# Substitutions in a nanobody against a SnoaL-like domain-containing protein from Helotiales

Target sequence: MPHPHTLTSLSTREAITDTLYRAVIAFDEHDTALFNSAFASSSPTSSPSSSDDVVVILDGKPITGLSSIRTQLFDFIGPMDTTHILSNIRIDVQDGANTASLTTTAMNMHAPAGRGGDPNGPKFLAGTRYRVQFVRVDGEWKVVRWEMDVVWRQGDVSVMNREG

Starting nanobody, numbered sequentially along the chain: QVQLQESGGGLVQTGGSLRLSCKASGRISRNDVVAWSRQAPGKQREFVASIDWSSGSTYYSGSVKGRFTVSRDNAKETVYLQMNDLKPEDSAVYYCAARSPYLIPPPLEDDDYWGRGTQVTVSS

Structure prediction before any mutation:
């Protein structure tokens, strides 16, 4: 069953959290439509310049623009067998504001596509810190900036080798 | 994004050895993997070997495993590829790059990301 892009009766903080959950669930399931729904300027109604303002910063290295984020990160991770688990969520948003910030920690578990069920198969695990900035567009919260900093790693880094 | 420069290529006979160097212009990130790739005329670029910058863990393609050794010198911001028992099919331009495990290498045409490489030619 496809994931709904909206859920009813969410508080502001729940809606902000749900935006980030849609993004990470989209990574785990390689769901492009759900992924695009989480970022600013994911629709054709965006101004010509606004889709290029979305950025992911991975260990200090920026990927600018939703198309580049999709091709350089999402389309690599999405086909893998993964789970992204978020916790320690803290949200700074004022009543009525159209911007918000969120910090969280994540446990990111990766296995090669189809190999996640092998208990002896290769795995790559990373503990990360996320710092995320949001804007509210047409009543919906959207990611505009997502910093990801790897704190620890475990397992077989070759799982992340795109050519092997 | 740190710049890397390959060196140490040359002409060598089959069965010979070469040592390639990959020197960074600045500090390589502790989370980076430094990877060697190669491209022969008319072929796609292929992965050769990589080393995790902080841990020193290594990975090799099947075609070079047992013959090539990658190593690092953190103090010199340099990665080495020791190539032993070289074969004519190892002839290629060799490239290195430092990257997050999460990032796709840029397209071959992106000169800002890839260096000029170093030519290895193995004669029969």
């Amino acid at each position: 069953m496809p994931h709904p892009h909206t859920l009813t009766s969410l508080s502001t903080r729940e809606a902000i959290t749900d935006t980030l959950y849609r993004a990470v669930i989209a990574f785990d399931e390689h769901d492009t439509a759900l992924f695009n729904s989480a970022f600013a300027s994911s629709s054709p109604t965006s101004s010509p310049s606004s889709s290029d303002d979305v950025v992911v910063i991975l260990d200090g290295k920026p990927i600018t623009g939703l198309s580049s984020i999709r091709t350089q990160l999402f389309d690599f991770i999405g086909p893998m067998d993964t789970t992204h688990i978020l916790s320690n969520i803290r949200i700074d948003v004022q009543d009525g504001a159209n911007t918000a910030s969120l910090t969280t920690t994540a446990m990111n578990m990766h296995a090669p596509a189809g190999r996640g069920g092998d208990p002896n198969g290769p795995k790559f695990l990373a503990g990360t810190r996320y710092r995320v900035q949001f804007v509210r567009v047409d009543g919906e919260w959207k990611v505009v900036r997502w910093e990801m900093d790897v704190v620890w790693r475990q397992g077989d880094v070759s799982v992340m080798n795109r050519e092997g | 994004q740190v710049q890397l420069q390959e060196s140490g290529g040359g002409l060598v006979q089959t069965g010979g050895s070469l040592r390639l160097s990959c020197k960074a212009s600045g500090r390589i990130s502790r989370n980076d993997v430094v990877a060697w790739s190669r491209q022969a005329p008319g072929k796609q670029r292929e992965f050769v070997a990589s080393i995790d910058w902080s841990s020193g863990s290594t990975y090799y393609s099947g075609s070079v495993k047992g013959r090539f050794t990658v190593s690092r010198d953190n103090a010199k911001e340099t990665v080495y590829l020791q190539m032993n028992d070289l074969k004519p099919e190892d002839s290629a331009v060799y490239y290195c790059a430092a990257r997050s495990p999460y990032l796709i290498p840029p397209p071959l045409e992106d000169d800002d990301y890839w260096g000029r490489g170093t030519q290895v030619t193995v004669s029969s």

All structures and all effects of sequence changes were computed rather than measured.

## CDR1, CDR2 and the distal part of CDR3

For the first variant, Asp32 to Lys in CDR1 with Asp52 to Trp in CDR2, the predicted outcome was a loss of affinity. Neither it nor the starting nanobody could be placed reliably on the target, so contacts offered no explanation. The start remained the incumbent, the best design so far.

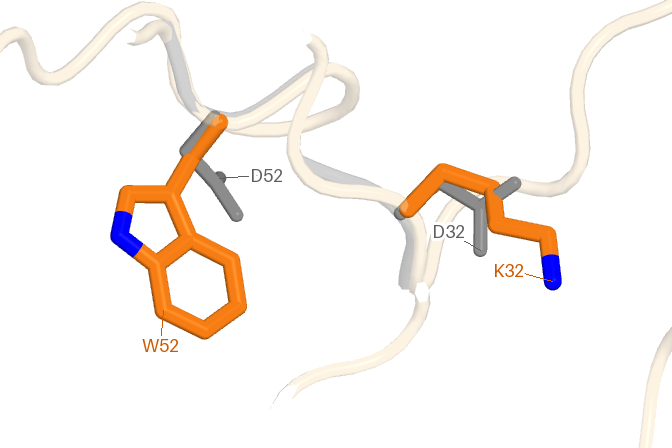
Asp52 to Trp and Asp32 to Lys, with the old binder laid onto the new pose, old side chains gray, new ones orange, and no target residue (blue in close-ups) near enough to draw. The close-ups each come from a single predicted structure, whose polar contacts are dashed; a bond that most other predictions lack is treated as absent in the text.

Introducing Pro105 to Ser and Glu109 to Asp, both in CDR3, gave a predicted improvement in binding. A credible pose emerged, in which Ser105 grazed target Arg162 and Asp109 had no consistent partner. Removing proline may have freed the loop backbone, but the effects were not separated. Both substitutions were carried forward.

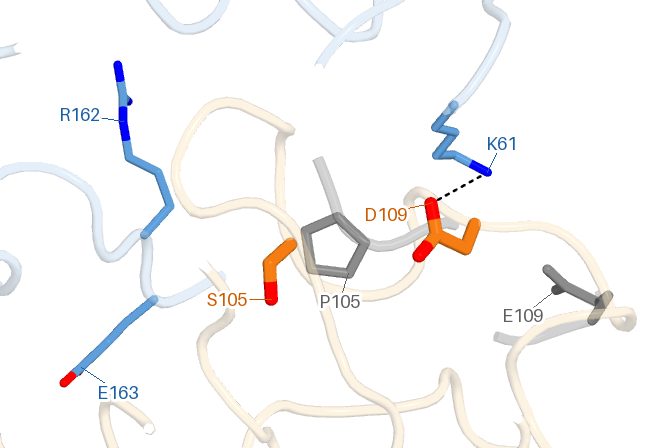
Pro105 to Ser and Glu109 to Asp, with target Lys61, Arg162 and Glu163.

Ser54 to Asp and Tyr59 to Trp in CDR2, with Asp109 to Asn in CDR3, were predicted to reduce affinity relative to the incumbent. Tyr59 had rested against target Ser158 and Asn161, whereas Trp59 kept only Ser158. Asp54, like the serine, merely brushed target Arg153, and position 109 stayed unengaged. New contacts elsewhere, including binder Phe47 against target Asn161, evidently did not compensate.

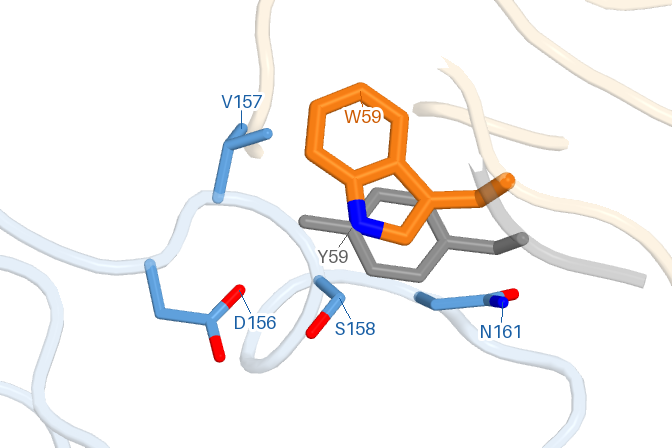
Tyr59 to Trp, with target Asp156, Val157, Ser158 and Asn161.

For Arg30 to Trp in CDR1, the predicted outcome was essentially unchanged affinity. The Arg30 backbone had hydrogen-bonded to target Arg153. Trp30 instead lay along the target strand from Val150 to Arg153, while binder Asn31 gained a hydrogen bond to Arg153. The exchange appeared roughly even, and the incumbent stood.

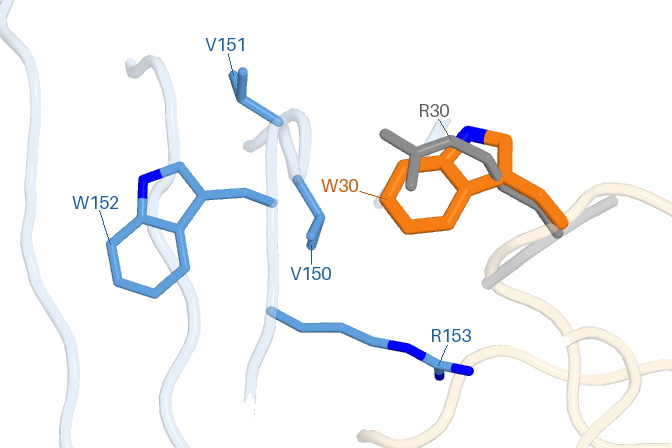
Arg30 to Trp, with target Val150, Val151, Trp152 and Arg153.

Combining Asp52 to Tyr in CDR2 with Tyr113 to Phe in CDR3 brought a steep decline in predicted binding, and no dependable pose remained. Asp52 had formed a salt bridge with target Arg153 and packed against Val157, whereas Tyr113 had no regular partner. Loss of the charge pair was the likelier cause, although it was not tested alone.

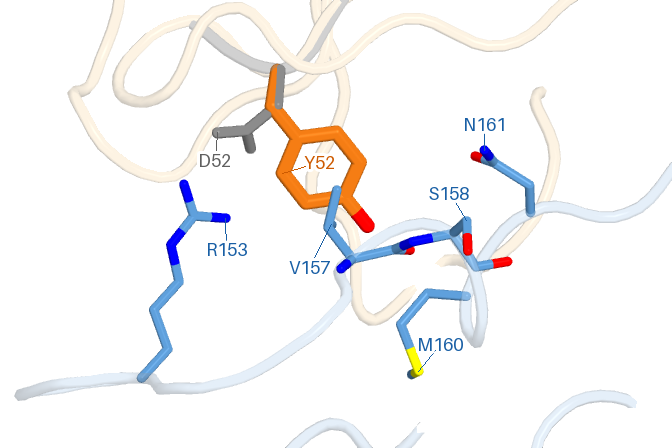
Asp52 to Tyr, with the variant laid onto the earlier pose beside target Arg153, Val157, Ser158, Met160 and Asn161.

## CDR3 and neighboring CDR1 contacts

Ile104 to Leu with Asp109 to Gly, both in CDR3, was predicted to bind less tightly than the incumbent. Ile104 had packed against Gln72 and Phe76 of a target helix and shared a backbone hydrogen bond with Gln72. Leu104 lay against target Asn161 instead, suggesting a rearranged loop. Neither residue at 109 held a target contact, though glycine could have loosened the backbone.

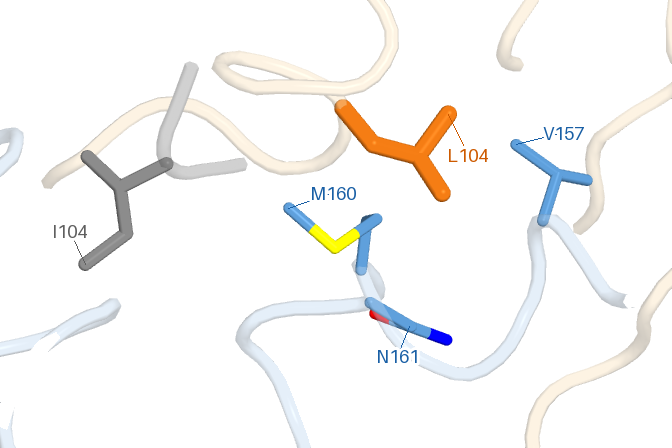
Ile104 to Leu, with the old binder laid onto the new pose beside target Val157, Met160 and Asn161.

For Ser100 to Glu and Leu108 to Ile in CDR3, the predicted outcome was a large loss of affinity, with no reliable pose. Ser100 had lightly touched target Leu58, and Leu108 had made no stable contact. A carboxylate near that leucine and the acidic target Asp59 may have been unfavorable.

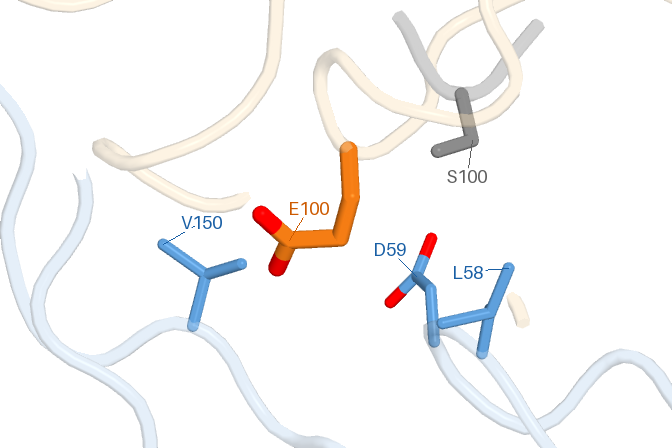
Ser100 to Glu, with target Leu58, Asp59 and Val150.

Introducing Asn31 to Leu in CDR1 and Tyr102 to Trp in CDR3 lowered predicted binding and left the pose uncertain. Asn31 had hydrogen-bonded to the backbone of target Val150, which a leucine side chain cannot do. Tyr102 had occupied a largely hydrophobic pocket formed by target Leu58, His110, Phe124, Val150 and Met160, where tryptophan may have been too bulky. Either change could have been responsible.

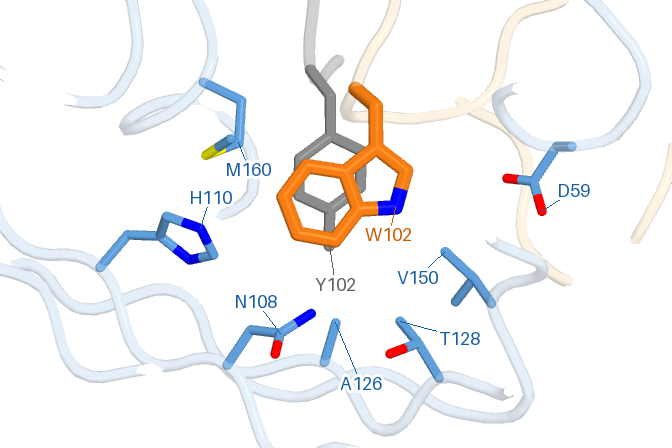
Tyr102 to Trp, with target Asp59, Asn108, His110, Ala126, Thr128, Val150 and Met160.

Ser100 to Ile alone was predicted to reduce affinity sharply compared with the incumbent. The serine's slight contact with target Leu58 gave way to a complex that could not be modelled with confidence. In this CDR3 sequence, a larger, branched side chain was apparently not accommodated.

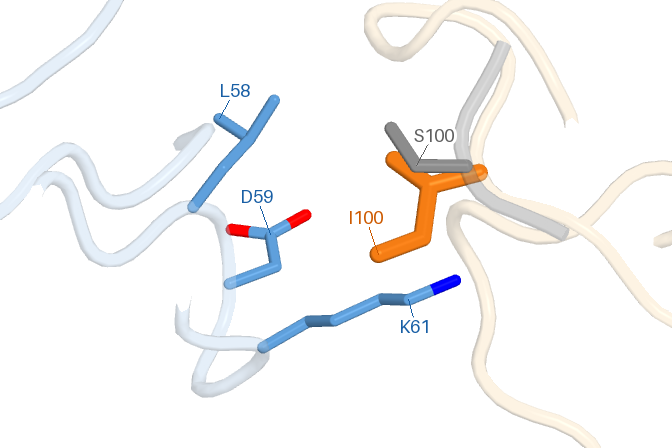
Ser100 to Ile, with target Leu58, Asp59 and Lys61.

For Arg30 to Trp, Ser100 to Ile and Pro106 to Ile together, the predicted outcome was a gain of affinity. Trp30 retained the backbone hydrogen bond to target Arg153 and also packed against it. Ile100 settled onto target Leu58 and Asp59, and Ile106 reached target Gln72, where the proline had made no lasting contact. Hydrogen bonds also formed from binder Asn31 to target Arg153 and from binder Ser105 to the backbone of target Met160.

Separately, Trp30 had been neutral and Ile100 strongly unfavorable in the predictions. Replacing Pro106 may have let the loop accommodate Ile100, but that substitution was not isolated. All three were carried forward.

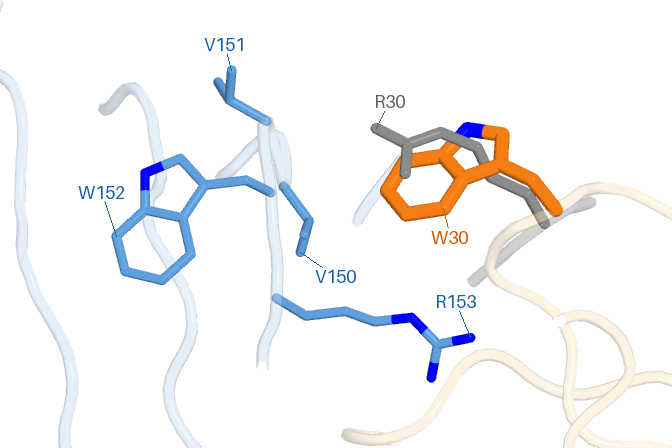
Arg30 to Trp, with target Val150, Val151, Trp152 and Arg153.

## CDR3 at the hydrophobic pocket and target Lys61

Introducing Tyr102 to Leu and Pro107 to Val caused a large decline in predicted binding. Tyr102 had hydrogen-bonded to target Asn108 and packed against His110, Ala126, Val150 and Met160. Leu102 lacked that bond and contacted target Leu58, Phe124, Val150 and Met160, while Val107 met target Lys61, which the proline had not engaged. The pose shifted and binder Trp30 lost its hold on target Arg153, suggesting that the tyrosine had helped to position this nanobody.

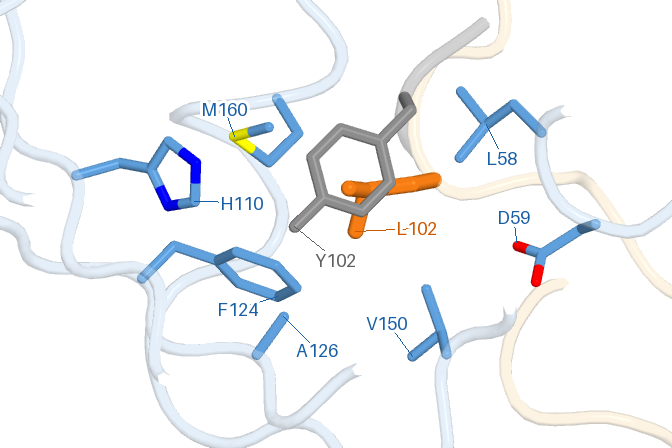
Tyr102 to Leu, with target Leu58, Asp59, His110, Phe124, Ala126, Val150 and Met160.

Arg99 to Gly with Pro107 to Val was predicted to weaken affinity relative to the incumbent. Val107 again rested on target Lys61, and neither residue at 99 steadily touched the target. Despite some new contacts, binder Trp30 stopped packing on target Arg153, and binder Asn31 lost side-chain hydrogen bonds to target Asp59 and Arg153. The effect may thus have been indirect, through loop shape.

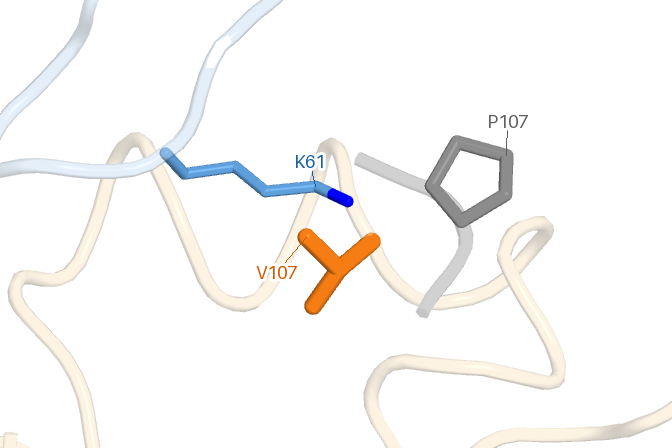
Pro107 to Val, with the old binder laid onto the new pose beside target Lys61.

For Tyr102 to Leu alone, the predicted outcome was a severe loss of affinity, with no trustworthy pose. This isolated the position: the incumbent apparently depended on the tyrosine's ring, its hydrogen bond to target Asn108, or both.

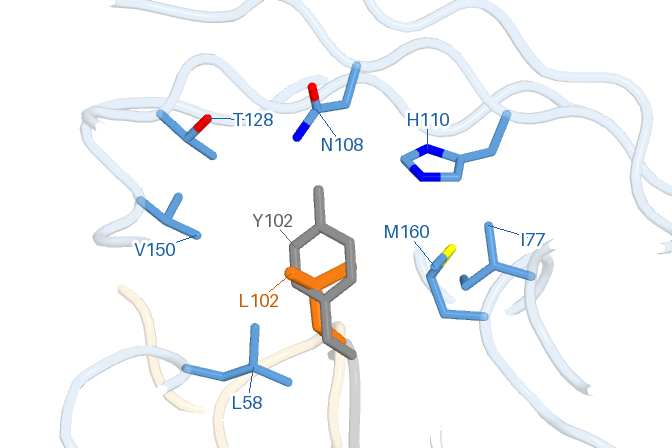
Tyr102 to Leu, with target Leu58, Ile77, Asn108, His110, Thr128, Val150 and Met160.

Pairing Tyr102 to Leu with Ile104 to Leu likewise gave a steep fall in predicted binding. Ile104 had lain against target Asn161 in this incumbent, but the variant had no well-defined pose. The second leucine did not make up for the missing tyrosine.

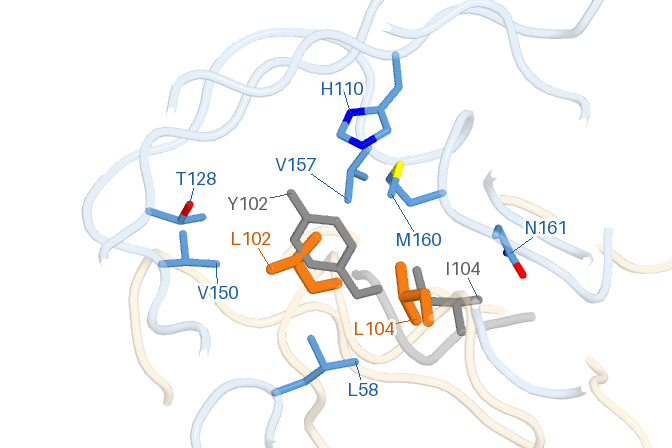
Tyr102 to Leu and Ile104 to Leu, with target Leu58, His110, Thr128, Val150, Val157, Met160 and Asn161.

## CDR2 and CDR3 around the target's C-terminal segment

Ser50 to Tyr in CDR2 was predicted to enhance affinity over the incumbent. The serine had scarcely reached target Asn161, whereas the tyrosine packed against Val157 and Asn161 and hydrogen-bonded to the latter, plausibly filling a gap. CDR1 also adjusted: binder Asn31 traded its earlier hydrogen bonds for ones involving backbone atoms, with target Val151 and Arg153, and replaced Trp30 in packing against Arg153. Tyr50 was carried forward.

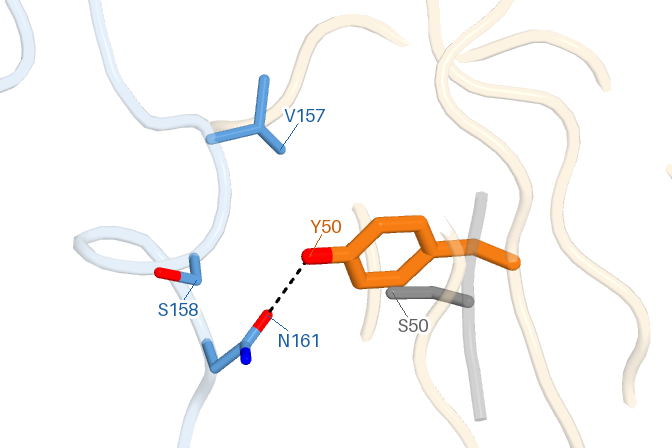
Ser50 to Tyr, with target Val157, Ser158 and Asn161.

For Tyr102 to Leu and Pro107 to Val, now alongside Tyr50, the predicted outcome was a gain of affinity. Tyr102 had filled the pocket and hydrogen-bonded to target His110 and, through its backbone, Arg162. Leu102 gave up those bonds for purely hydrophobic packing against target Leu58, Phe76, Ile77 and Met160. Val107 added a contact with target Lys61, and binder Ser105 gained packing on target Phe76 and hydrogen bonds to the Met160 and Arg162 backbone.

The same pair had been strongly unfavorable with Ser50. Tyr50 may have anchored the nanobody well enough for CDR3 to repack without Tyr102. Both substitutions were retained.

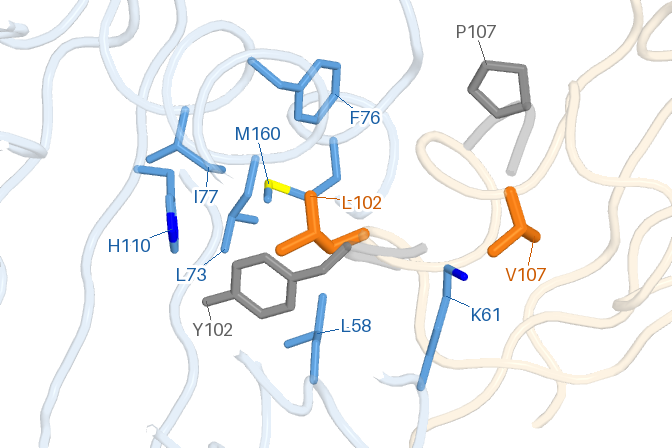
Tyr102 to Leu and Pro107 to Val, with target Leu58, Lys61, Leu73, Phe76, Ile77, His110 and Met160.

## The interface as a whole

That variant was the best overall, with a confidently modelled interface and far better predicted binding than the start.

Final nanobody: QVQLQESGGGLVQTGGSLRLSCKASGRISWNDVVAWSRQAPGKQREFVAYIDWSSGSTYYSGSVKGRFTVSRDNAKETVYLQMNDLKPEDSAVYYCAARIPLLISIVLDDDDYWGRGTQVTVSS

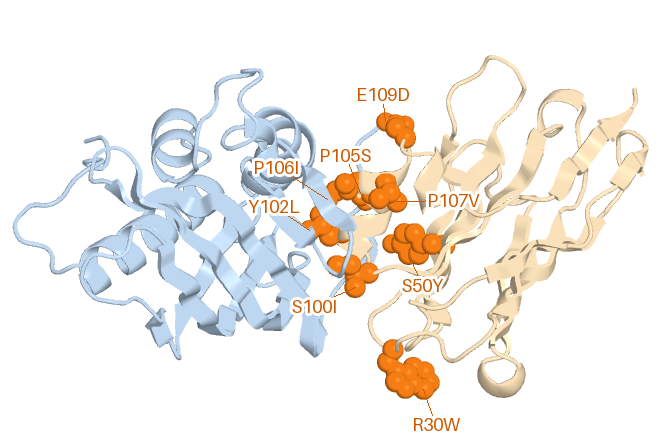
The final complex, with the target pale blue, the binder pale orange and side chains differing from the start as orange spheres.

The predictions favored a hydrophobic CDR3 core. Binder Ile100, Pro101, Leu102 and Leu103 together covered target Leu58, Phe76, Ile77, Phe124, Val150 and Met160, while Ile106 and Val107 reached target Leu73 and Lys61, respectively.

Around that core, they favored polar anchors: binder Asn31 against the target strand at Val151 and Arg153, a tyrosine at binder position 50 against target Val157 and Asn161, and a small hydroxyl side chain at 105 for the backbone of target Met160 and Arg162. Acidic binder residues met the target's basic ones, with Asp52 pairing with Arg153, Asp109 with Arg162 and Asp110 with Lys61.

They disfavored variants that removed binder Asp52 or Asp109, put glutamate at 100 or leucine at 104, or combined Leu31 with Trp102, although none of those substitutions was tested singly. Context mattered as much as residue type: Ile100 was favored only with Trp30 and Ile106, and Leu102 only with Tyr50 and Val107.